# Designing a minibinder for HypA

A phenylalanine projects from a helix at the centre of this binding site, with nonpolar side chains beside it and acidic ones around the edge. The target is HypA, a hydrogenase maturation factor from Methanococcus maripaludis, and the binder is a helical protein of 71 residues.

Target sequence: MHELSYATSVLNAILDAIKQQETLGRKVIKVTDINLEIGDLTLLSVDQLQFVFEVISEDTVCNGAELKAEMVKPKIFCMDCEFEGNLDTKDELEVRCPKCESVNVKLKGGKEFNIVNATIEFDDEE

Starting binder: PPSKISEETFRRFKKLAVKYFSEEIADILINKMERNAEKTSKKIEEFFKSGYKESDLLNLAEELFKVAKQN

In silico complex, binder last:
Amino acid sequence: MHELSYATSVLNAILDAIKQQETLGRKVIKVTDINLEIGDLTLLSVDQLQFVFEVISEDTVCNGAELKAEMVKPKIFCMDCEFEGNLDTKDELEVRCPKCESVNVKLKGGKEFNIVNATIEFDDEE
Amino acid sequence: PPSKISEETFRRFKKLAVKYFSEEIADILINKMERNAEKTSKKIEEFFKSGYKESDLLNLAEELFKVAKQN
């Protein structure tokens, strides 16, 4: 299941970062938001990702955290005229360069999965 | 422990949840729902009677998870 593996990776990464902060003497109360960058070619359902994350994070400080995903489109690169642009992944037709109509194109990017940042509430007043 | 009817209802739901999510998620959901078996089993039974689609399973799971957490 795609979403479980990705959700588990996010949870582990955030919990590892929290553990590091707690080693430095900072007490974490909760995580409220997790901002993600997700490529369209991952084929992830953000709704399923959020639900699976909610389930696996329930007994952690990440309980109730909202996953805020920014979707990233793959880019098309034309090998004939060197055009570069975004691709609408909903198009089921043969992919062609919009400038010269060549079929000699390649896709770049669109498989991103990155944690951009997280909002963490600490119990300290320095 | 859940009643015999509740146990069969949860078993049927578990088979769908394993297929749609994973065995790990399905086990977590079942364990939670057993703590509020009467309400969660009724909601599952209503879902099965409604002529459901597999795409509706996410919405059901979300509702069951919320119901299972209530007093």
């Amino acid at each position: 299941m795609h979403e479980l593996s990705y959700a588990t990776s996010v949870l582990n990464a955030i919990l590892d970062a929290i553990k590091q902060q707690e080693t430095l003497g900072r007490k974490v109360i909760k995580v409220t938001d997790i901002n993600l960058e997700i490529g369209d070619l991952t084929l992830l359902s953000v709704d399923q990702l959020q639900f699976v994350f909610e389930v696996i994070s329930e007994d952690t400080v990440c309980n109730g955290a909202e996953l805020k995903a920014e979707m990233v489109k793959p880019k098309i690169f034309c090998m004939d005229c060197e055009f570069e642009g975004n691709l609408d992944t909903k198009d089921e037709l043969e992919v062609r360069c919009p400038k010269c109509e060549s079929v000699n194109v390649k896709l770049k990017g669109g498989k991103e999965f990155n944690i951009v940042n997280a909002t963490i509430e600490f119990d300290d007043e320095e | 422990p859940p009643s015999k009817i509740s146990e069969e209802t949860f078993r049927r739901f578990k088979k769908l949840a394993v297929k749609y999510f994973s065995e790990e998620i399905a086990d977590i959901l079942i364990n939670k729902m057993e703590r509020n078996a009467e309400k969660t089993s009724k909601k599952i039974e209503e879902f099965f009677k409604s002529g459901y689609k597999e795409s509706d399973l996410l919405n059901l799971a979300e509702e069951l998870f919320k119901v299972a957490k209530q007093n």

Every structure and outcome here is computed, and none is measured. Each candidate is made from the incumbent, the best design so far, and compared with it. Substitutions are always in the binder and carry forward only when a candidate becomes the incumbent.

## 1. I28F

Is I28F deleterious to binding of HypA?

Result: Yes, it is predicted to be deleterious. Ile28, in binder helix 2, rests against target Val55. With phenylalanine the binder cannot be placed reliably, perhaps because the ring is too bulky here.

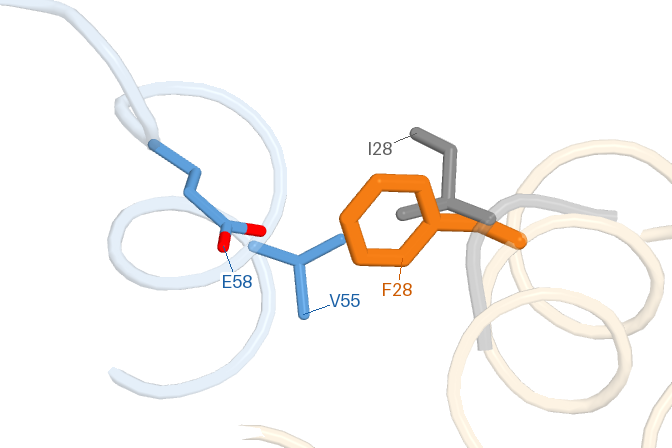
I28F near target Val55 and Glu58, with the old side chain gray, the new one orange and target residues blue. Only one of the repeated predictions is pictured each time, with dashes for its possible hydrogen bonds; the text goes by what most predictions agree on, which may be fewer bonds.

## 2. F21S

How does F21S stack up against the incumbent on binding?

Result: Behind it, in the prediction. The binder's loop residue Phe21 lies against that central target phenylalanine, Phe51. Serine replaces a nonpolar ring with a small polar group, and no dependable complex emerges.

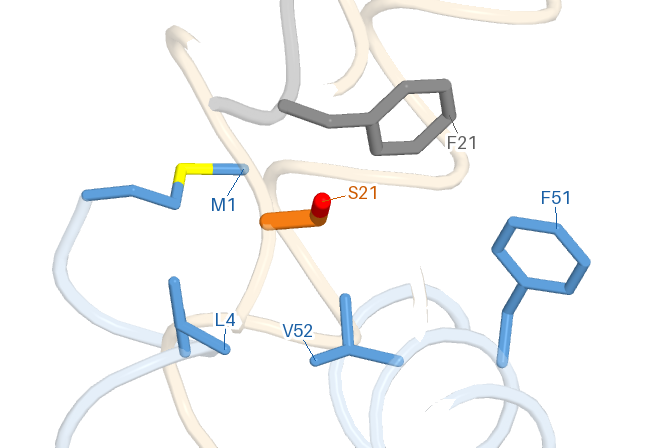
F21S laid onto the earlier pose, with target Met1, Leu4, Phe51 and Val52.

## 3. F21N

Is binding preserved in the F21N candidate?

Result: No, predicted binding is reduced. Asparagine is larger than serine but also leaves the binder's placement uncertain, suggesting that polar groups suit this spot beside target Phe51 poorly.

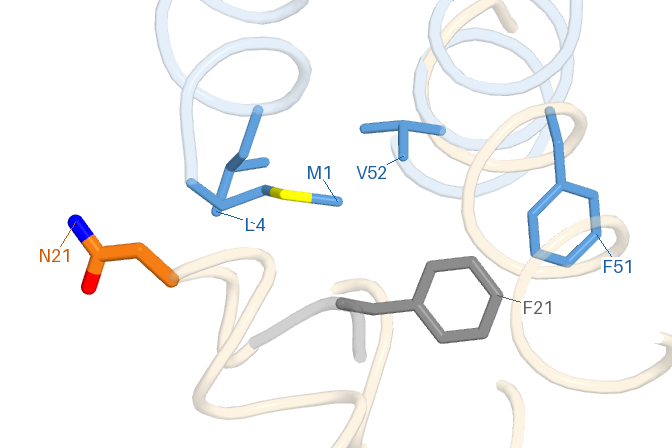
F21N laid onto the earlier pose, with target Met1, Leu4, Phe51 and Val52.

## 4. A61M

What is A61M likely to do to binding?

Result: It is expected to diminish it. Ala61, in binder helix 4, sits against target Phe51. The methionine candidate has no reliable fit, possibly because a long side chain holds the helices apart.

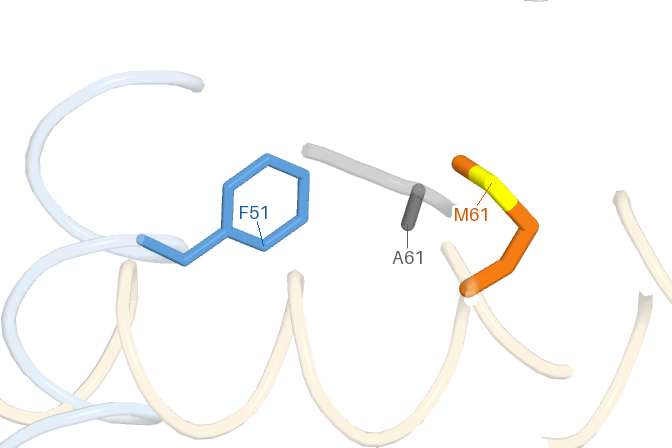
A61M beside target Phe51.

## 5. E62K

Does E62K undermine what the incumbent already does well?

Result: No, it builds on it, with a large predicted gain. In binder helix 4, Lys62 keeps the glutamate's contact with target Phe51 and adds a salt bridge to target Asp47. Reversing the charge plausibly turns repulsion into attraction, outweighing the lost packing of binder Tyr20 against target Gln48. This candidate becomes the incumbent.

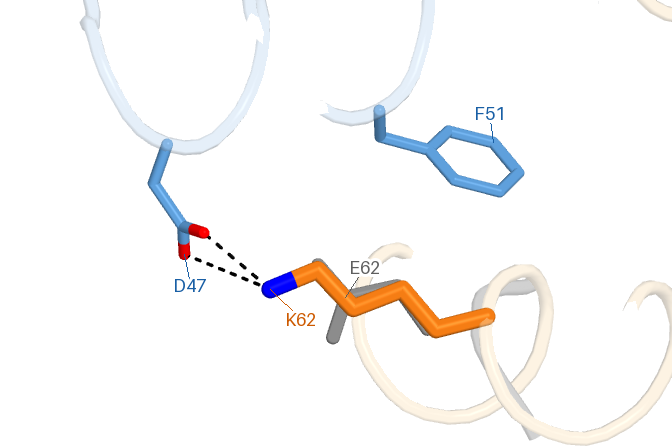
E62K with target Asp47 and Phe51.

## 6. S22A, A61I and K69R

Are S22A, A61I and K69R together deleterious to binding?

Result: Yes, severely so in the prediction. In the incumbent, loop residue Ser22 grazes target Met1 and Leu4, while Ala61 and Lys69 in helix 4 meet target Phe51 and Glu58, respectively. The candidate yields no trustworthy complex. Crowding at position 61 would agree with A61M, but no substitution is isolated.

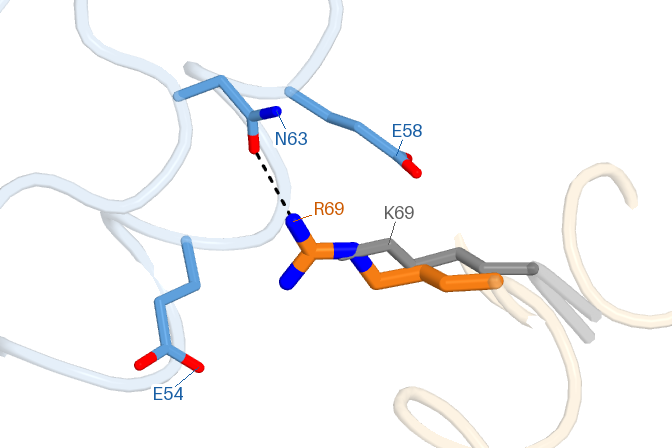
K69R with target Glu54, Glu58 and Asn63.

## 7. I28Y, L29V and K32R

How does the candidate with I28Y, L29V and K32R compare on binding?

Result: It is predicted to fall far behind. The original helix 2 residues touch target Val55, touch target Phe51 and pair with target Glu58, respectively. With all three replaced, the binding arrangement is uncertain. Arginine keeps the charge, so added bulk at 28 or shorter reach at 29 may matter more.

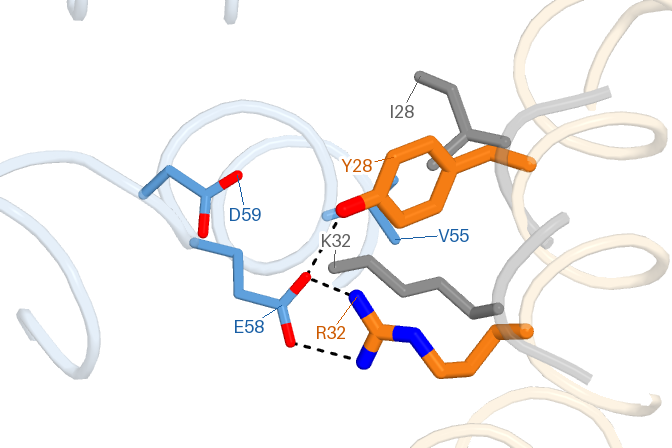
K32R and I28Y with target Val55, Glu58 and Asp59.

## 8. F21Y

Is binding preserved with F21Y?

Result: No, computed binding is greatly reduced. Tyrosine adds only a hydroxyl to the ring that meets target Phe51, yet the binder no longer docks convincingly. As with serine and asparagine, polarity may be the problem.

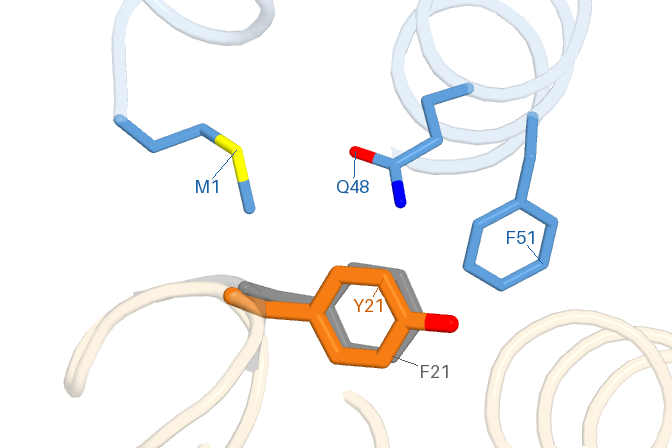
F21Y with target Met1, Gln48 and Phe51.

## 9. Y20F, E24K and E34R

What are Y20F, E24K and E34R likely to do to binding?

Result: They are expected to enhance it, and all three carry forward. In binder helix 1, Phe20 grazes target Gln48 as tyrosine does, and also brushes target Met1. In helix 2, Lys24 retains the contact with target Leu4, while position 34 still has no steady partner. These contacts do not explain the gain, though a more positive binder may suit this acidic site.

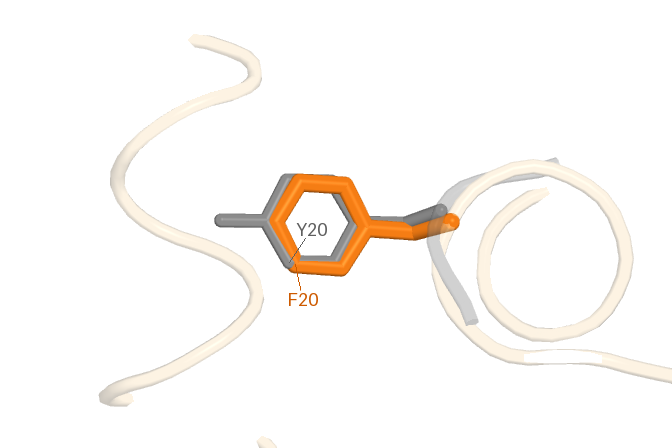
Y20F, with no target residue close enough to draw.

## 10. P2S, S3N and T40V

Do P2S, S3N and T40V undermine the incumbent's strengths?

Result: Yes, they undermine predicted binding. Binder positions 2 and 3, in the opening loop, and 40, in helix 3, make no lasting target contact before or after. The contacts leave this loss unexplained.

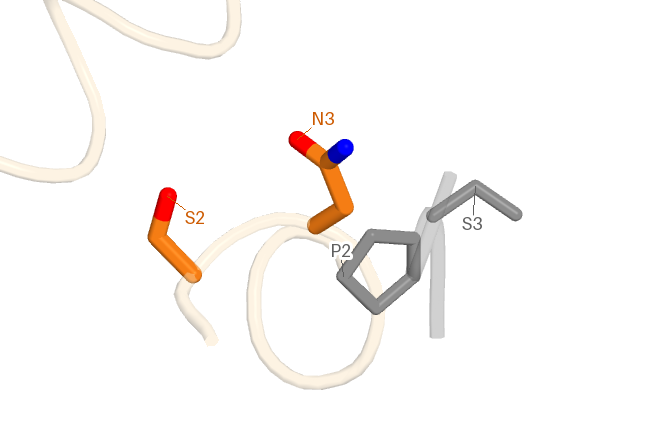
P2S and S3N, with the old binder laid onto the new pose and no target residue near enough to draw.

## 11. I25F

Is I25F deleterious to binding?

Result: No, it is predicted to be advantageous, and the candidate becomes the incumbent. In binder helix 2, Phe25 keeps isoleucine's contacts with target Leu4, Val52 and Val55 and also reaches Phe51, probably filling the nonpolar patch better. Nearby, binder Lys32 takes over from Ile28 against target Val55 and gains a salt bridge to target Asp59, while binder Arg35 pairs with target Glu58.

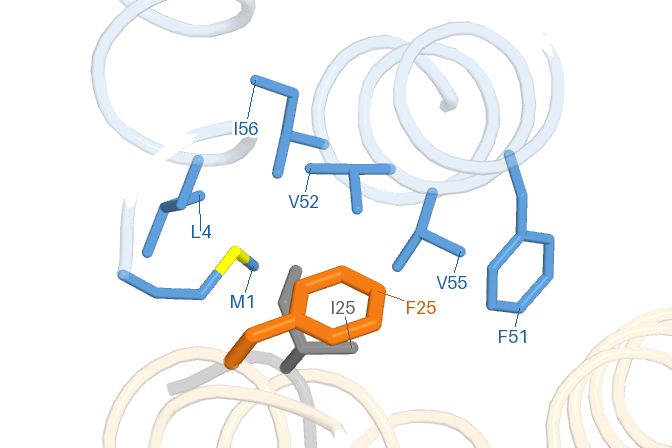
I25F with target Met1, Leu4, Phe51, Val52, Val55 and Ile56.

## 12. L29M, K32V and R35H

How do L29M, K32V and R35H stack up against the incumbent?

Result: Far behind it on predicted binding. In the incumbent's helix 2, Leu29 touches target Phe51, and Lys32 and Arg35 supply salt bridges to the target's Glu58–Asp59 edge. Valine and largely neutral histidine remove those positive charges, which may explain why no reliable complex appears, although L29M could contribute.

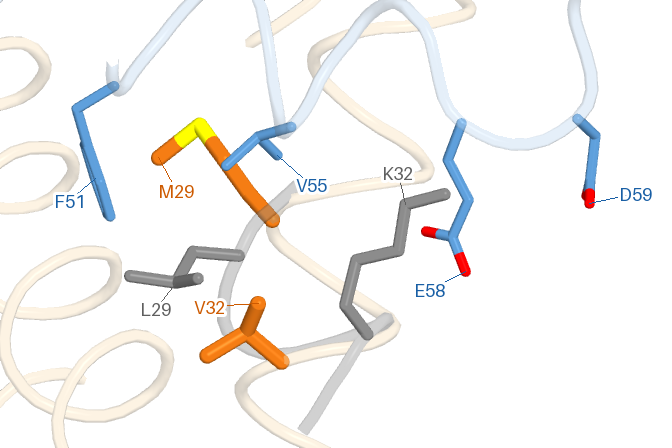
K32V and L29M with target Phe51, Val55, Glu58 and Asp59.

## 13. L57M

Is binding preserved in the L57M candidate?

Result: Yes, predicted binding is essentially preserved. Neither nonpolar side chain at this helix 4 position contacts the target steadily, and the incumbent stays.

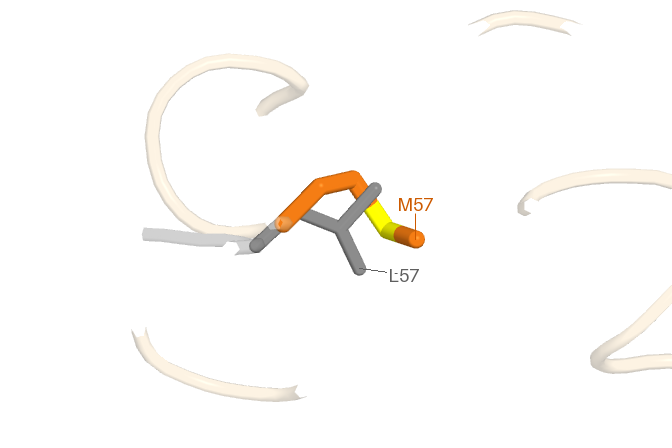
L57M, with no target residue close enough to draw.

## 14. P2S, F25V and L29F

What are P2S, F25V and L29F likely to do to binding?

Result: They are expected to diminish it sharply. Binder Val25 still touches target Leu4 and Val52 but loses Phe51 and Val55. Binder Phe29 keeps leucine's contact with target Phe51, and position 2 stays off the interface. Elsewhere, binder Phe21 gains target Val52, while binder Lys69 loses its packing on target Glu58. Poorer filling at 25 is a plausible cause, but is not tested alone.

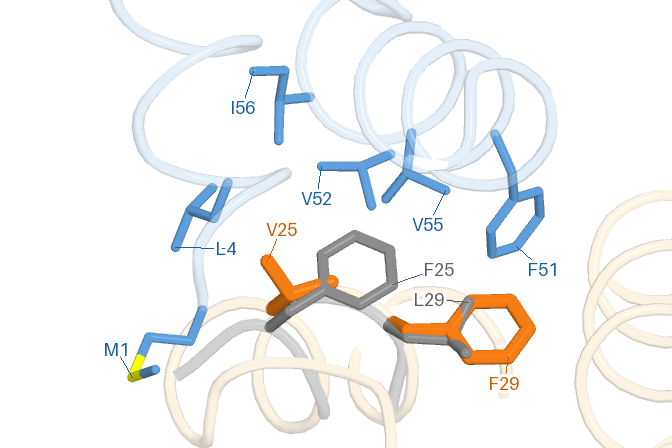
F25V and L29F with target Met1, Leu4, Phe51, Val52, Val55 and Ile56.

## 15. I5L

Does I5L undermine what the incumbent does well?

Result: No, it keeps pace in the prediction, without displacing the incumbent. This conservative exchange in binder helix 1 involves no persistent target contact.

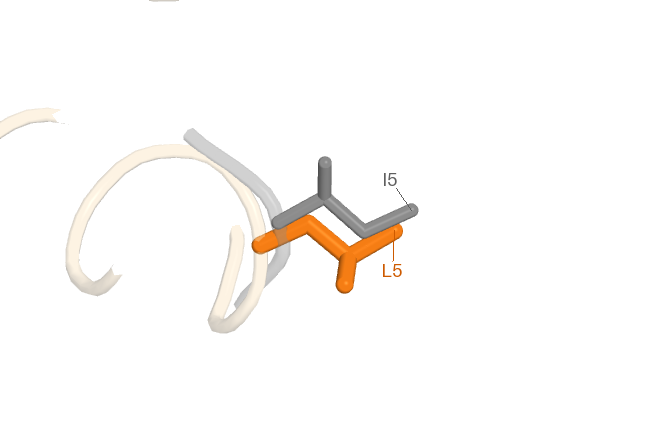
I5L, with no target residue close enough to draw.

## 16. F65A

Is F65A deleterious to binding?

Result: Yes, modelled binding is weaker. Phe65, in binder helix 4, spans target Phe51, Glu54, Val55 and Glu58, whereas alanine reaches only Phe51. A new salt bridge from binder Arg35 to target Asp59 apparently cannot make up for the missing ring.

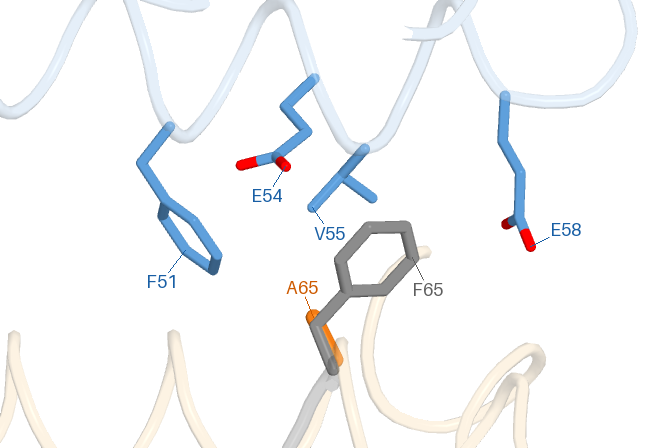
F65A with target Phe51, Glu54, Val55 and Glu58.

## 17. F21V

How does F21V stack up against the incumbent on binding?

Result: Roughly level in the prediction, so the incumbent stays. Binder Val21 only brushes target Met1, and both it and binder Leu58 lose contact with target Phe51. Given the serine, asparagine and tyrosine outcomes, this position seems to need nonpolar character more than a ring.

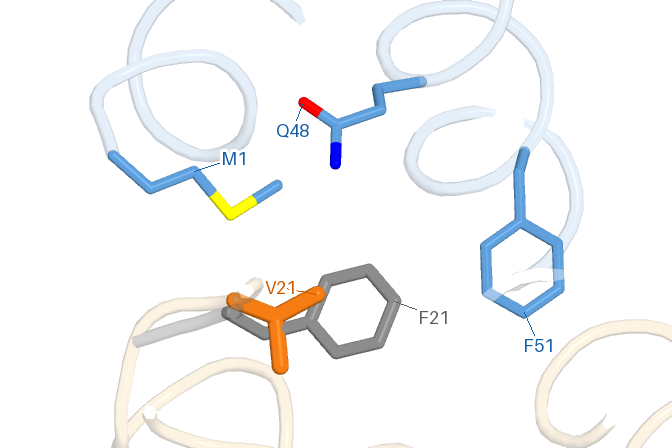
F21V with target Met1, Gln48 and Phe51.

## The best design

Candidate 11 is the overall best, predicted to bind far better than the start. It carries Y20F, E24K, I25F, E34R and E62K, and its interface is modelled with confidence.

Final binder: PPSKISEETFRRFKKLAVKFFSEKFADILINKMRRNAEKTSKKIEEFFKSGYKESDLLNLAKELFKVAKQN

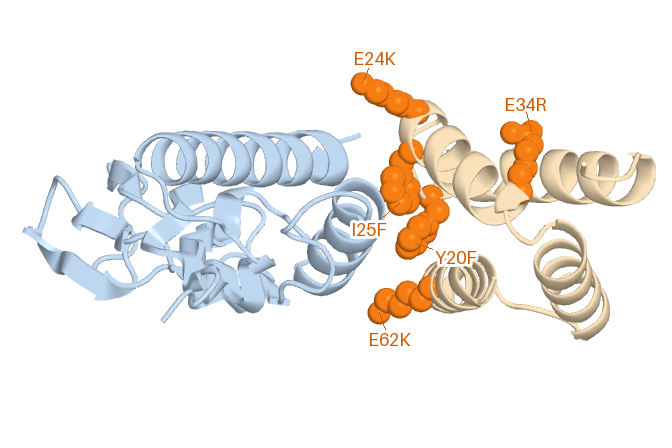
The whole final complex, with the target pale blue, the binder pale orange and side chains that differ from the start as orange spheres.

## What HypA wants from a binder

The predictions favor a nonpolar core around target Phe51 and Val55, with broad aromatic side chains at binder positions 25 and 65. Binder Leu29, Leu58 and the small Ala61 complete it, along with phenylalanine at 21, where valine is also tolerated.

Around that core they favor positive charge. The clearest case is binder Lys62 opposite target Asp47. Binder Lys32, Arg35 and Lys69 meet the acidic edge formed by target Glu54, Glu58 and Asp59.

The predictions argue against polar groups at binder position 21, aromatic rings at 28, extra bulk at 61, glutamate at 62 and trimming the ring at 65. Shrinking position 25 and removing the charges at 32 and 35 also look best avoided, though that evidence comes from combined substitutions.